# Nanobody design against an FeS assembly SUF system protein

The target was an FeS assembly SUF system protein from Bacteroidota.

Target sequence: METDEDALAEVVIDKIKLVYDPEIPLNVYDLGLIYRVDINNYDVAITMTLTNPACPSGSEIAGAVKRVIEDIPGVRSTTVRVTFDPPYSPEMMSDAARLELGLL

Starting nanobody, numbered sequentially like the target: QVQLVESGGGLVQAGGSLRLSCAASGSFLGIADYGWYRQAPGKQRELVAAITSGGRTNYADSVKGRFTISRDNAKNTVYLQMNSLKPGDTAVYYCNLELPLPLYSLVYWGQGTQVTVSS

Co-folded model of the target and the binder:
């Protein structure tokens, strides 16, 4: 049982890991697409990027991030903002993702 | 989990002083950066003052010389001393705390405290 004892931020990250990039078969957290997580009580705001600013699936990815966070019990609101400043770089990947892809 | 509790707001005459406090609870607070922000009605939230874990400070031009940010690491509390207050300083003041994690910034916000400066 991990509901009431887990920090909201940890649960948010766990949910974000369920969302995948359509072109690179990795989740958006391990790809380094999440720039900032703002926690205001039970209001959550996510600032993220995409691997390709021209990707037609960008709104779907942002929507999926919003939905998985909204499903967390007690979350009152979730907003997701997509930015390309700074632009995405593969160097933003987690160490686990870099290891899986053979880059370490 | 980090929680922030702001206090010290209120109504004050122009030229007066207030001291805001923001008490943080949680783990790993020693590496945190703190900021004070304010939002007046109809305006965007703006940075007022920031202090890093190492003690380096930064101020908005509009408050330099009048406001002082400080932190007490033993109490996990950040302060904003506001002197020579003007009616234009009227706003809700928010404390935030930022943890610079390896992949992303994790930022916690307080609920805000109202400061009203009467002319």
């Amino acid at each position: 049982m991990e509901t009431d004892e887990d920090a909201l931020a940890e649960v948010v990250i766990d949910k974000i890991k369920l969302v995948y990039d359509p072109e690179i078969p990795l989740n958006v957290y391990d790809l380094g697409l999440i720039y900032r997580v703002d926690i205001n009580n039970y209001d959550v705001a996510i600032t993220m990027t995409l691997t390709n600013p021209a990707c037609p699936s960008g709104s779907e990815i942002a929507g999926a991030v919003k939905r998985v966070i909204e499903d967390i019990p007690g979350v009152r609101s979730t907003t997701v903002r997509v930015t390309f400043d700074p632009p995405y770089s593969p160097e933003m990947m987690s160490d686990a993702a870099r290891l899986e892809l053979g880059l370490l | 989990q980090v929680q922030l509790v702001e206090s010290g707001g209120g109504l004050v005459q122009a030229g007066g002083s207030l001291r805001l406090s923001c008490a943080a609870s949680g783990s790993f607070l020693g590496i945190a950066d703190y900021g004070w922000y304010r939002q007046a009605p109809g305006k965007q939230r703006e940075l007022v003052a920031a202090i890093t874990s190492g003690g380096r400070t930064n101020y908005a031009d509009s408050v330099k010389g009048r406001f002082t940010i400080s932190r007490d690491n033993a109490k996990n509390t950040v302060y904003l001393q506001m002197n020579s207050l003007k009616p234009g300083d009227t706003a809700v003041y928010y404390c935030n705390l930022e943890l610079p994690l390896p992949l992303y910034s994790l930022v916690y916000w307080g609920q805000g405290t109202q400061v009203t400066v009467s002319s």

All structures and changes in binding were computed rather than measured.

## Design 1

Following two mutations in the binder's CDR3, aspartate in place of Tyr104 and valine in place of Leu106, predicted binding fell sharply. Tyr104 had rested against the target's Ile13, Tyr29, Ile34, Tyr35 and Val37, and Leu106 against Ala9 and Val37. The variant could not be placed reliably. A charge probably suited this hydrophobic patch poorly, though valine may have contributed.

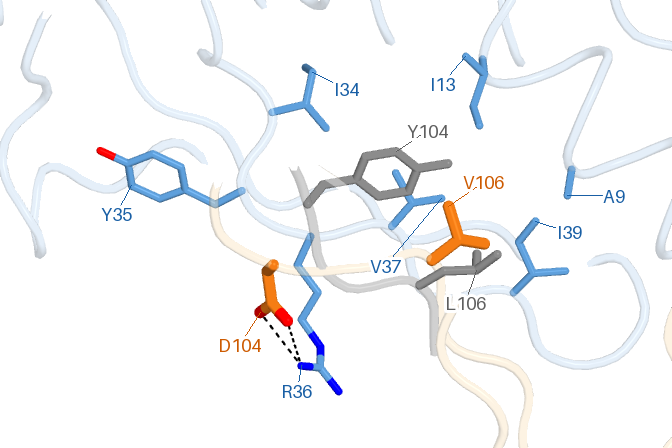
Aspartate at 104 and valine at 106 near the target's Ala9, Ile13 and Val37, with old side chains gray, new ones orange and target residues blue. Throughout, dashed lines are the polar contacts of just the one model drawn; the discussion ignores those that don't recur across predictions.

## Design 2

With asparagine in place of Asp33 and methionine in place of Leu103, predicted binding improved, and this became the current lead. Binder position 33, in CDR1, made no lasting contact either way. Like leucine, Met103 lay against the target's Tyr29 and Ser94. Its flexible chain may have fitted better, but neither mutation was tested alone.

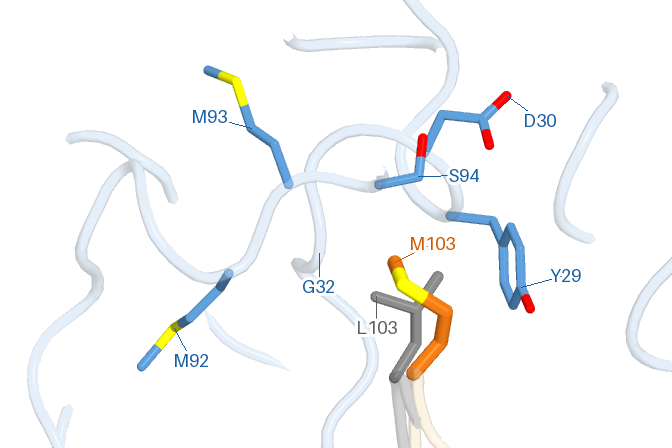
Methionine in place of Leu103, near the target's Tyr29 and Ser94.

## Design 3

Proline in place of Met103, phenylalanine in place of Leu106 and isoleucine in place of Tyr108 greatly weakened predicted binding. The old residues had touched the target's Tyr29 and Ser94, Ala9 and Val37, and Ile39, respectively. No credible binding arrangement emerged, and the loss could not be assigned to one mutation.

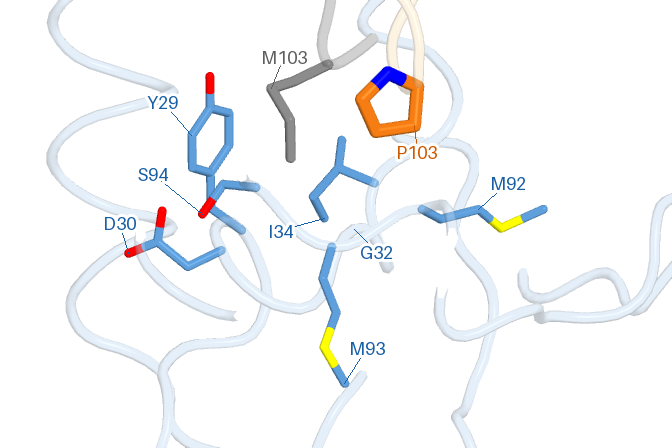
Proline in place of Met103, overlaid on the earlier pose near the target's Tyr29 and Ser94.

## Design 4

Aspartate in place of both Gly54 and Asn96 gave probably tighter binding in the model, and the design became the current lead. Binder position 54, in CDR2, had no persistent contact, while CDR3 position 96 only grazed the target's Arg36, before and after. Attraction between Asp96 and that arginine was plausible, but the contacts did not establish it.

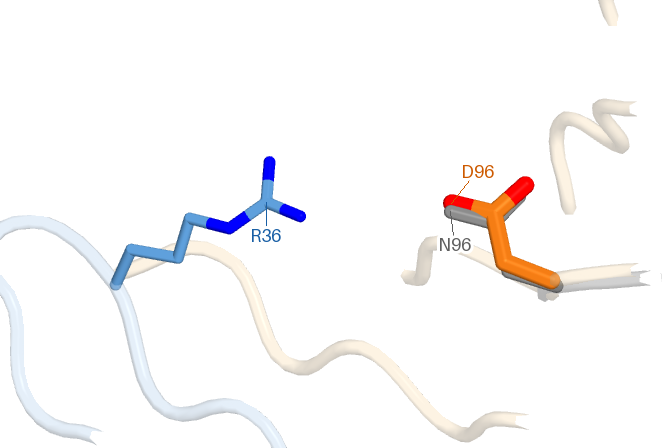
Aspartate in place of Asn96, near the target's Arg36.

## Design 5

When asparagine was introduced in place of Tyr104 and glutamine in place of Leu106, the predicted verdict was severe impairment. The binder shifted pose, and neither amide kept its predecessor's contacts around the target's Ala9, Ile13 and Val37. Even uncharged polar groups seemed poor partners for this surface.

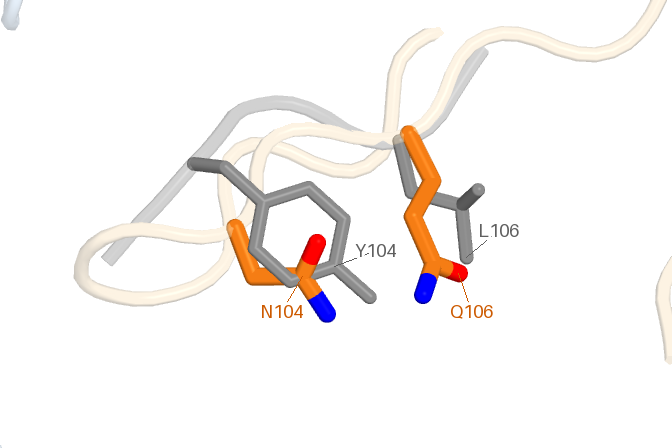
Asparagine at 104 and glutamine at 106, with the old binder overlaid on the new pose and no target residue close enough to draw.

## Design 6

Following phenylalanine in place of Tyr104, leucine in place of Ser105 and isoleucine in place of Val107, predicted binding was reduced. Phe104 kept tyrosine's contacts. Binder positions 105 and 107 retained their backbone hydrogen bonds to the target strand at Tyr35, Val37 and Ile39, and Leu105 added contact with Arg36. The contacts did not explain the decline.

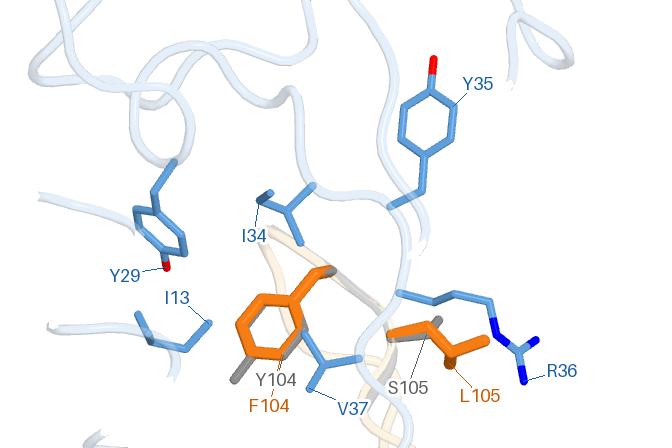
Phenylalanine at 104 and leucine at 105, near the target's Ile13, Tyr35, Arg36 and Val37.

## Design 7

With tryptophan in place of Tyr104 and phenylalanine in place of Tyr108, predicted binding suffered badly. Trp104 traded the target's Ile34 for Tyr35, and Phe108 touched Ala9 as well as Ile39. The binder's Met103 left the target's Tyr29 and Ser94 for Met92. The larger ring may have displaced its neighbor, although the lost hydroxyl at 108 could also have mattered.

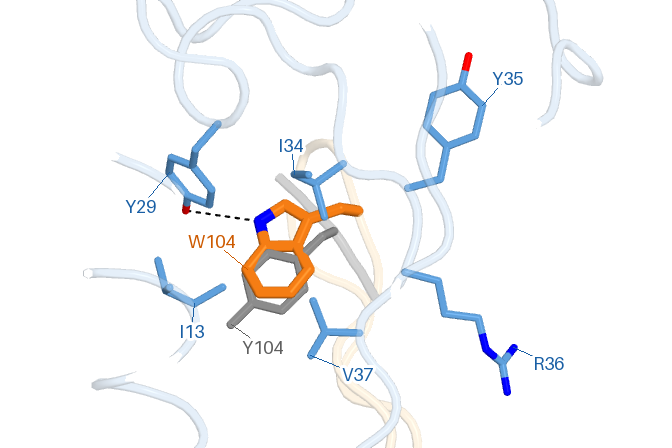
Tryptophan in place of Tyr104, among the target's Ile13, Tyr29, Ile34 and Val37.

## Design 8

Isoleucine in place of Leu106 weakened predicted binding. It kept contact with the target's Ala9 but exchanged Val37 for Ile39. Because these side chains are isomers, the result pointed to shape: branching next to the backbone apparently fitted less well between the target's helix and strand.

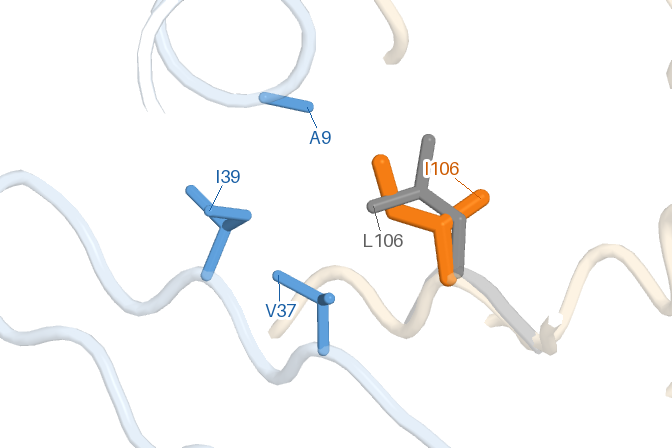
Isoleucine in place of Leu106, near the target's Ala9, Val37 and Ile39.

## Design 9

Phenylalanine in place of Tyr104 was probably indistinguishable from the current lead in predicted binding, and was not adopted. The ring still met the target's Ile13, Tyr29, Ile34 and Val37, and also touched Tyr35. The hydroxyl thus seemed dispensable, which suggested that Design 6 had suffered from Leu105, Ile107 or both.

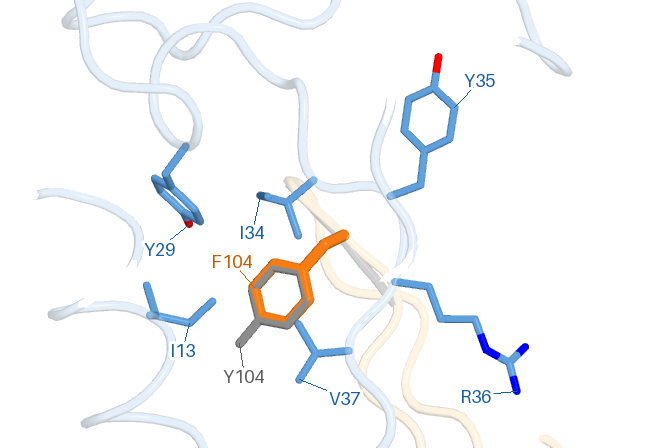
Phenylalanine in place of Tyr104, among the target's Ile13, Tyr29, Ile34 and Val37.

## Design 10

When phenylalanine was introduced in place of Leu106 and isoleucine in place of Tyr108, the prediction was a large impairment. No dependable pose remained to replace the old contacts with the target's Ala9, Val37 and Ile39. This pair was therefore disruptive even without the proline of Design 3.

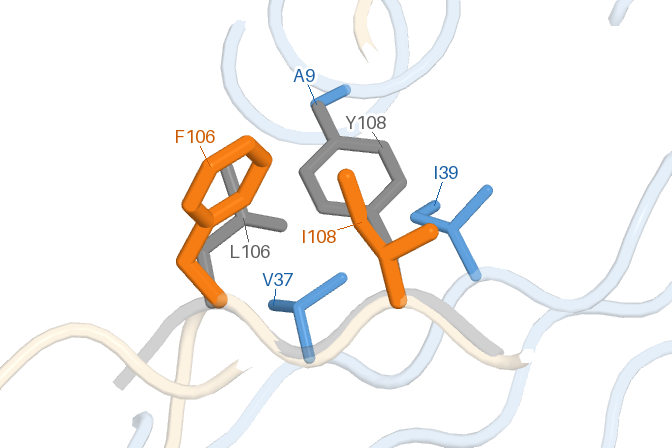
Phenylalanine at 106 and isoleucine at 108, overlaid on the earlier pose near the target's Ala9, Val37 and Ile39.

## Design 11

Following tryptophan in place of Met103, phenylalanine in place of Tyr104 and arginine in place of Val107, predicted binding dropped steeply. The model found no trustworthy placement. Phe104 had been tolerated alone, so suspicion fell on bulk at 103, beside the target's Tyr29, or positive charge at 107, where valine had touched the target's Arg36 and Asp38.

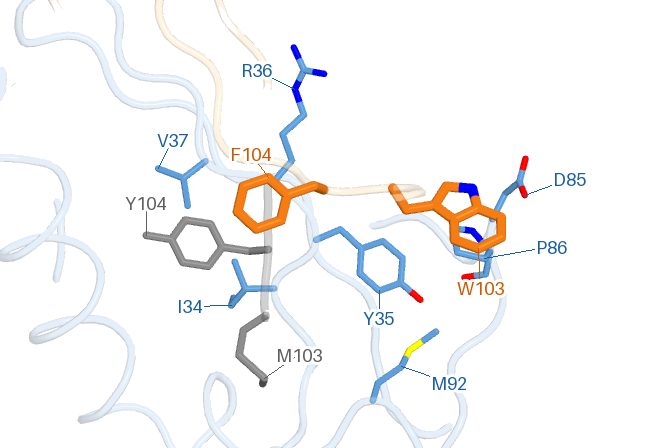
Tryptophan at 103 and phenylalanine at 104, near the target's Ile34, Tyr35 and Met92, with the variant overlaid on the earlier pose.

## Design 12

With proline in place of the binder's Leu29, predicted binding improved, making this the current lead. Neither residue held a contact with the target, so the interface offered no explanation. Proline restricts the backbone and may have steadied CDR1.

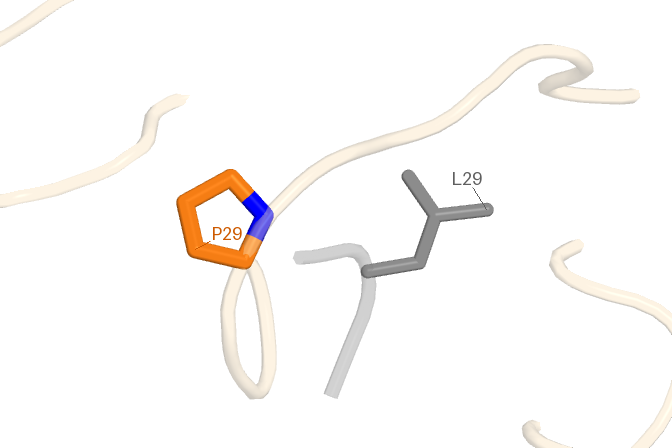
Proline in place of Leu29, with the old binder overlaid on the new pose and no target residue close enough to draw.

## Design 13

Lysine in place of Ser27 and phenylalanine in place of both Tyr104 and Leu106 improved predicted binding, and all were carried forward. In CDR1, Lys27 reached the target's acidic Asp4 and Glu5, where serine had made no lasting contact. Phe104 covered the usual patch, while Phe106 extended beyond the target's Ala9 and Val37 to Leu8, Val12 and Ile39. The binder's Ser105 gained contact with the target's Arg36, and Val107 lost Arg36 and Asp38.

Complementary charge and fuller hydrophobic packing could each have helped. The acceptance of Phe106 also cast suspicion on Ile108 in Designs 3 and 10, although the backgrounds differed.

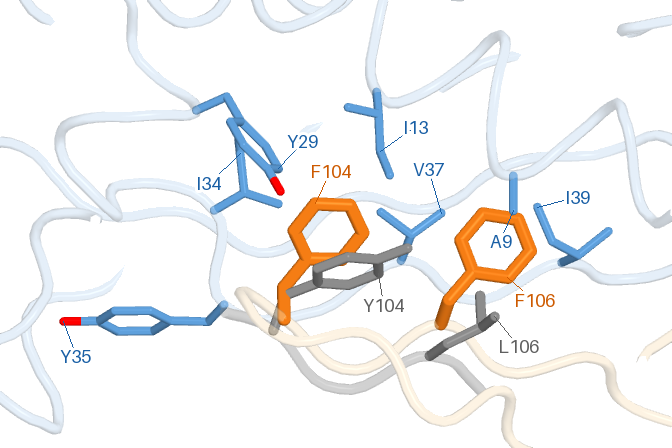
Phenylalanine at 104 and 106, near the target's Ala9, Ile13, Tyr29, Val37 and Ile39.

## Design 14

Threonine in place of Ser105 left predicted binding about level with the current lead, so serine stayed. Both residues made backbone hydrogen bonds to the target's Tyr35 and Val37 and touched Arg36. The added methyl group evidently changed little.

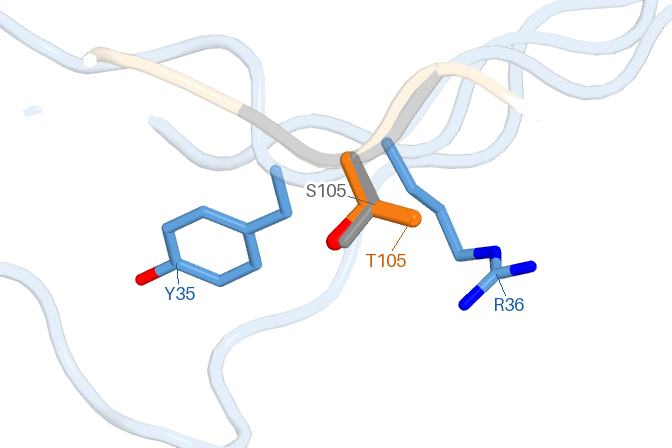
Threonine in place of Ser105, beside the target's Tyr35 and Arg36.

## Design 15

When histidine was introduced in place of Leu99 and valine in place of Met103, the computed verdict was strong impairment. In CDR3, Leu99 had only brushed the target's Ala9, whereas Met103 had rested on Tyr29 and Ser94. No reliable pose was found. Valine may have been too short, or histidine may have disturbed the loop.

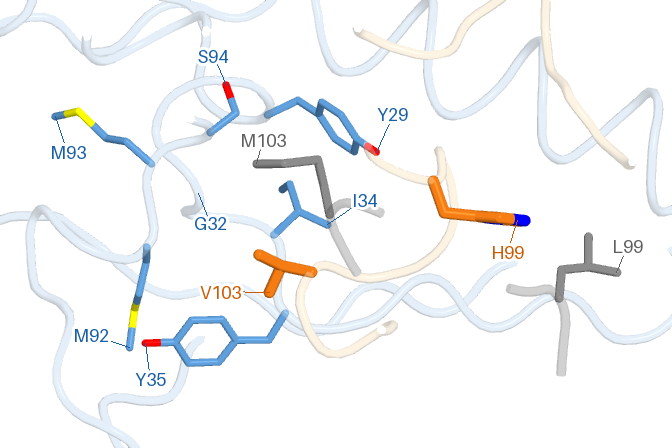
Valine at 103 and histidine at 99, with the target's Tyr29, Met92 and Ser94.

## Design 16

Following valine in place of Phe104, predicted binding was reduced. Valine kept the target's Ile34 and gained Arg36, but lost Ile13, Tyr29, Tyr35 and Val37. The binder's Phe106 also lost the target's Leu8, while its Gln1 gained Tyr42. This single mutation suggested that position 104 needed a ring's reach as well as hydrophobicity.

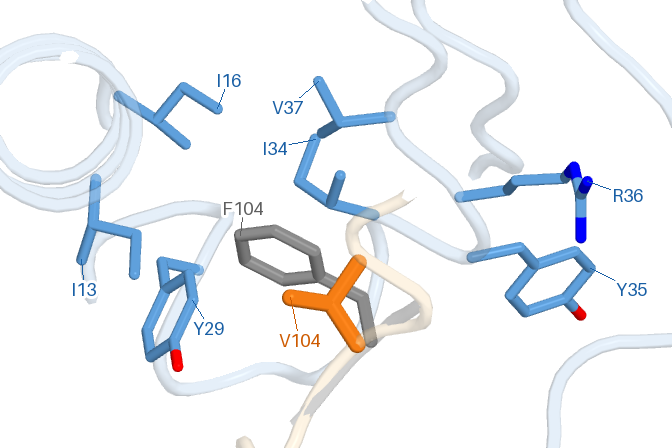
Valine in place of Phe104, with the target's Ile13, Tyr29, Ile34 and Arg36.

## Design 17

With tyrosine in place of Pro29, asparagine in place of Phe104 and arginine in place of Tyr108, predicted binding suffered heavily. The pose changed, and none of the new residues engaged the target. Pro29 had made no lasting contact, but Phe104 had covered the hydrophobic patch, and Tyr108 had hydrogen-bonded to the target's Asp6 while lying against Leu8 and Ile39. Losing both rings was the likeliest cause.

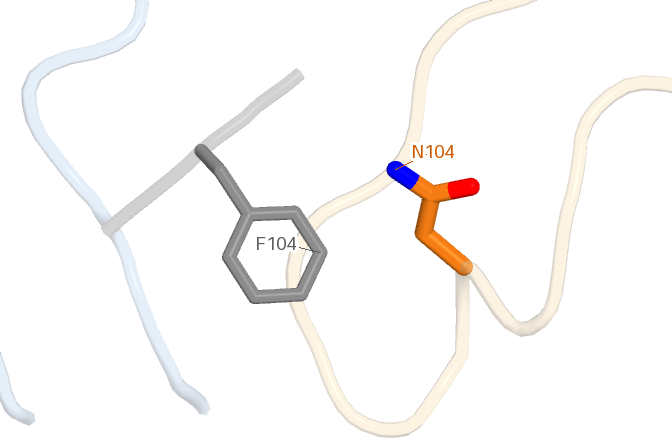
Asparagine in place of Phe104, with the old binder overlaid on the new pose and no target residue close enough to draw.

## Design 18

Proline in place of Leu101 and alanine in place of Phe104 greatly weakened predicted binding. Pro101 lost leucine's faint contact with the target's Ala9 and Ile13, and Ala104 reached only Ile34. Neighboring contacts shifted, with the binder's Phe106 leaving the target's Leu8 and Val12 for Ile13. The vacated patch echoed Design 16, though proline may have added to the loss.

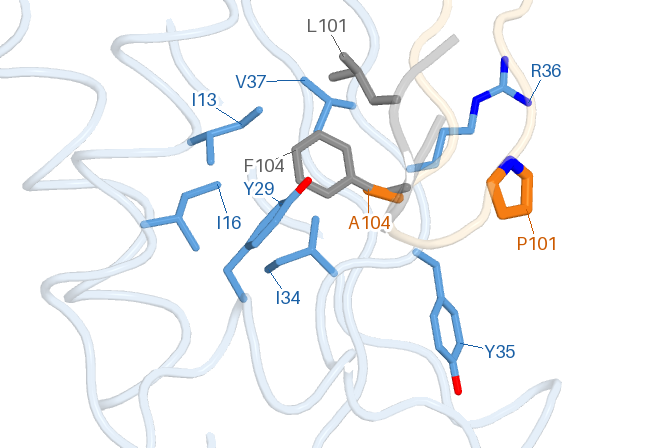
Alanine at 104 and proline at 101, with the target's Ile13, Tyr29 and Ile34.

## Design 19

Valine in place of both Met103 and Ser105 gave probably much looser binding in the model. Val103 kept the target's Tyr29 but lost Ser94, and the binder's Phe106 lost the target's Leu8. Val105 retained serine's contacts. Since similarly shaped threonine had been tolerated at 105, the shortened side chain at 103 was a reasonable, unconfirmed suspect.

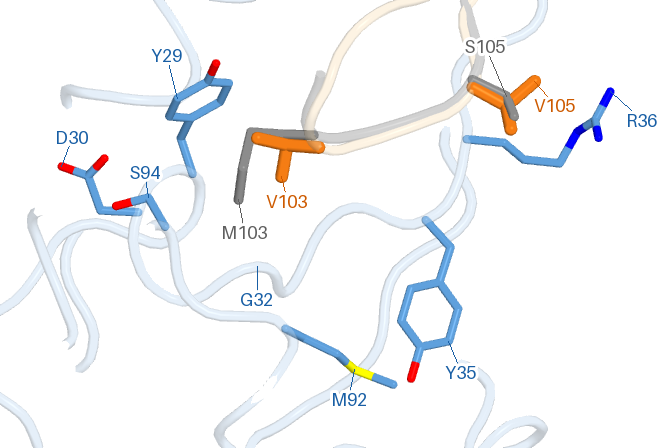
Valine at 103 and 105, near the target's Tyr29, Arg36 and Ser94.

## What the predictions favored

Design 13 was the best overall, with a confidently modelled interface and far better predicted binding than the start. It carried Lys27, Pro29, Asn33, Asp54, Asp96, Met103, Phe104 and Phe106.

Final sequence: QVQLVESGGGLVQAGGSLRLSCAASGKFPGIANYGWYRQAPGKQRELVAAITSDGRTNYADSVKGRFTISRDNAKNTVYLQMNSLKPGDTAVYYCDLELPLPMFSFVYWGQGTQVTVSS

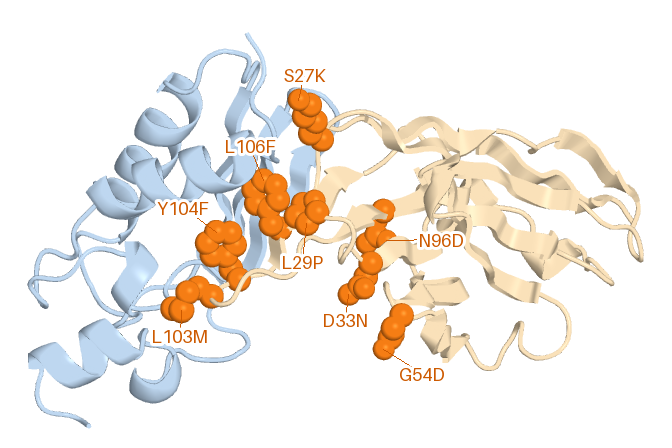
The final complex, with the target pale blue, the binder pale orange and side chains differing from the start as orange spheres.

The predictions favored a binder whose backbone at 105, 107 and 109 paired with the target's strand at Tyr35, Val37 and Ile39. Serine or threonine suited 105, valine stayed at 107, and the unvaried framework residue Trp109 also met the target's Asp38 and Asn40.

Beside that strand, they favored hydrophobic side chains of the right shape: phenylalanine or tyrosine at 104 for the target's Ile13, Tyr29, Ile34 and Val37, and phenylalanine or leucine at 106 around Ala9 and Val37. Tyr108 joined packing against the target's Leu8 and Ile39 with a hydrogen bond to Asp6. At the edges, the favored design placed Met103 against the target's Tyr29 and Ser94, and Lys27 by its acidic Asp4 and Glu5.

The clearest mutations to avoid were valine at 104 and isoleucine at 106, each unfavorable alone. On the weaker evidence of combined mutations, the predictions also disfavored alanine, asparagine, aspartate or tryptophan at 104, valine or glutamine at 106, valine or tryptophan at 103, and replacing Tyr108.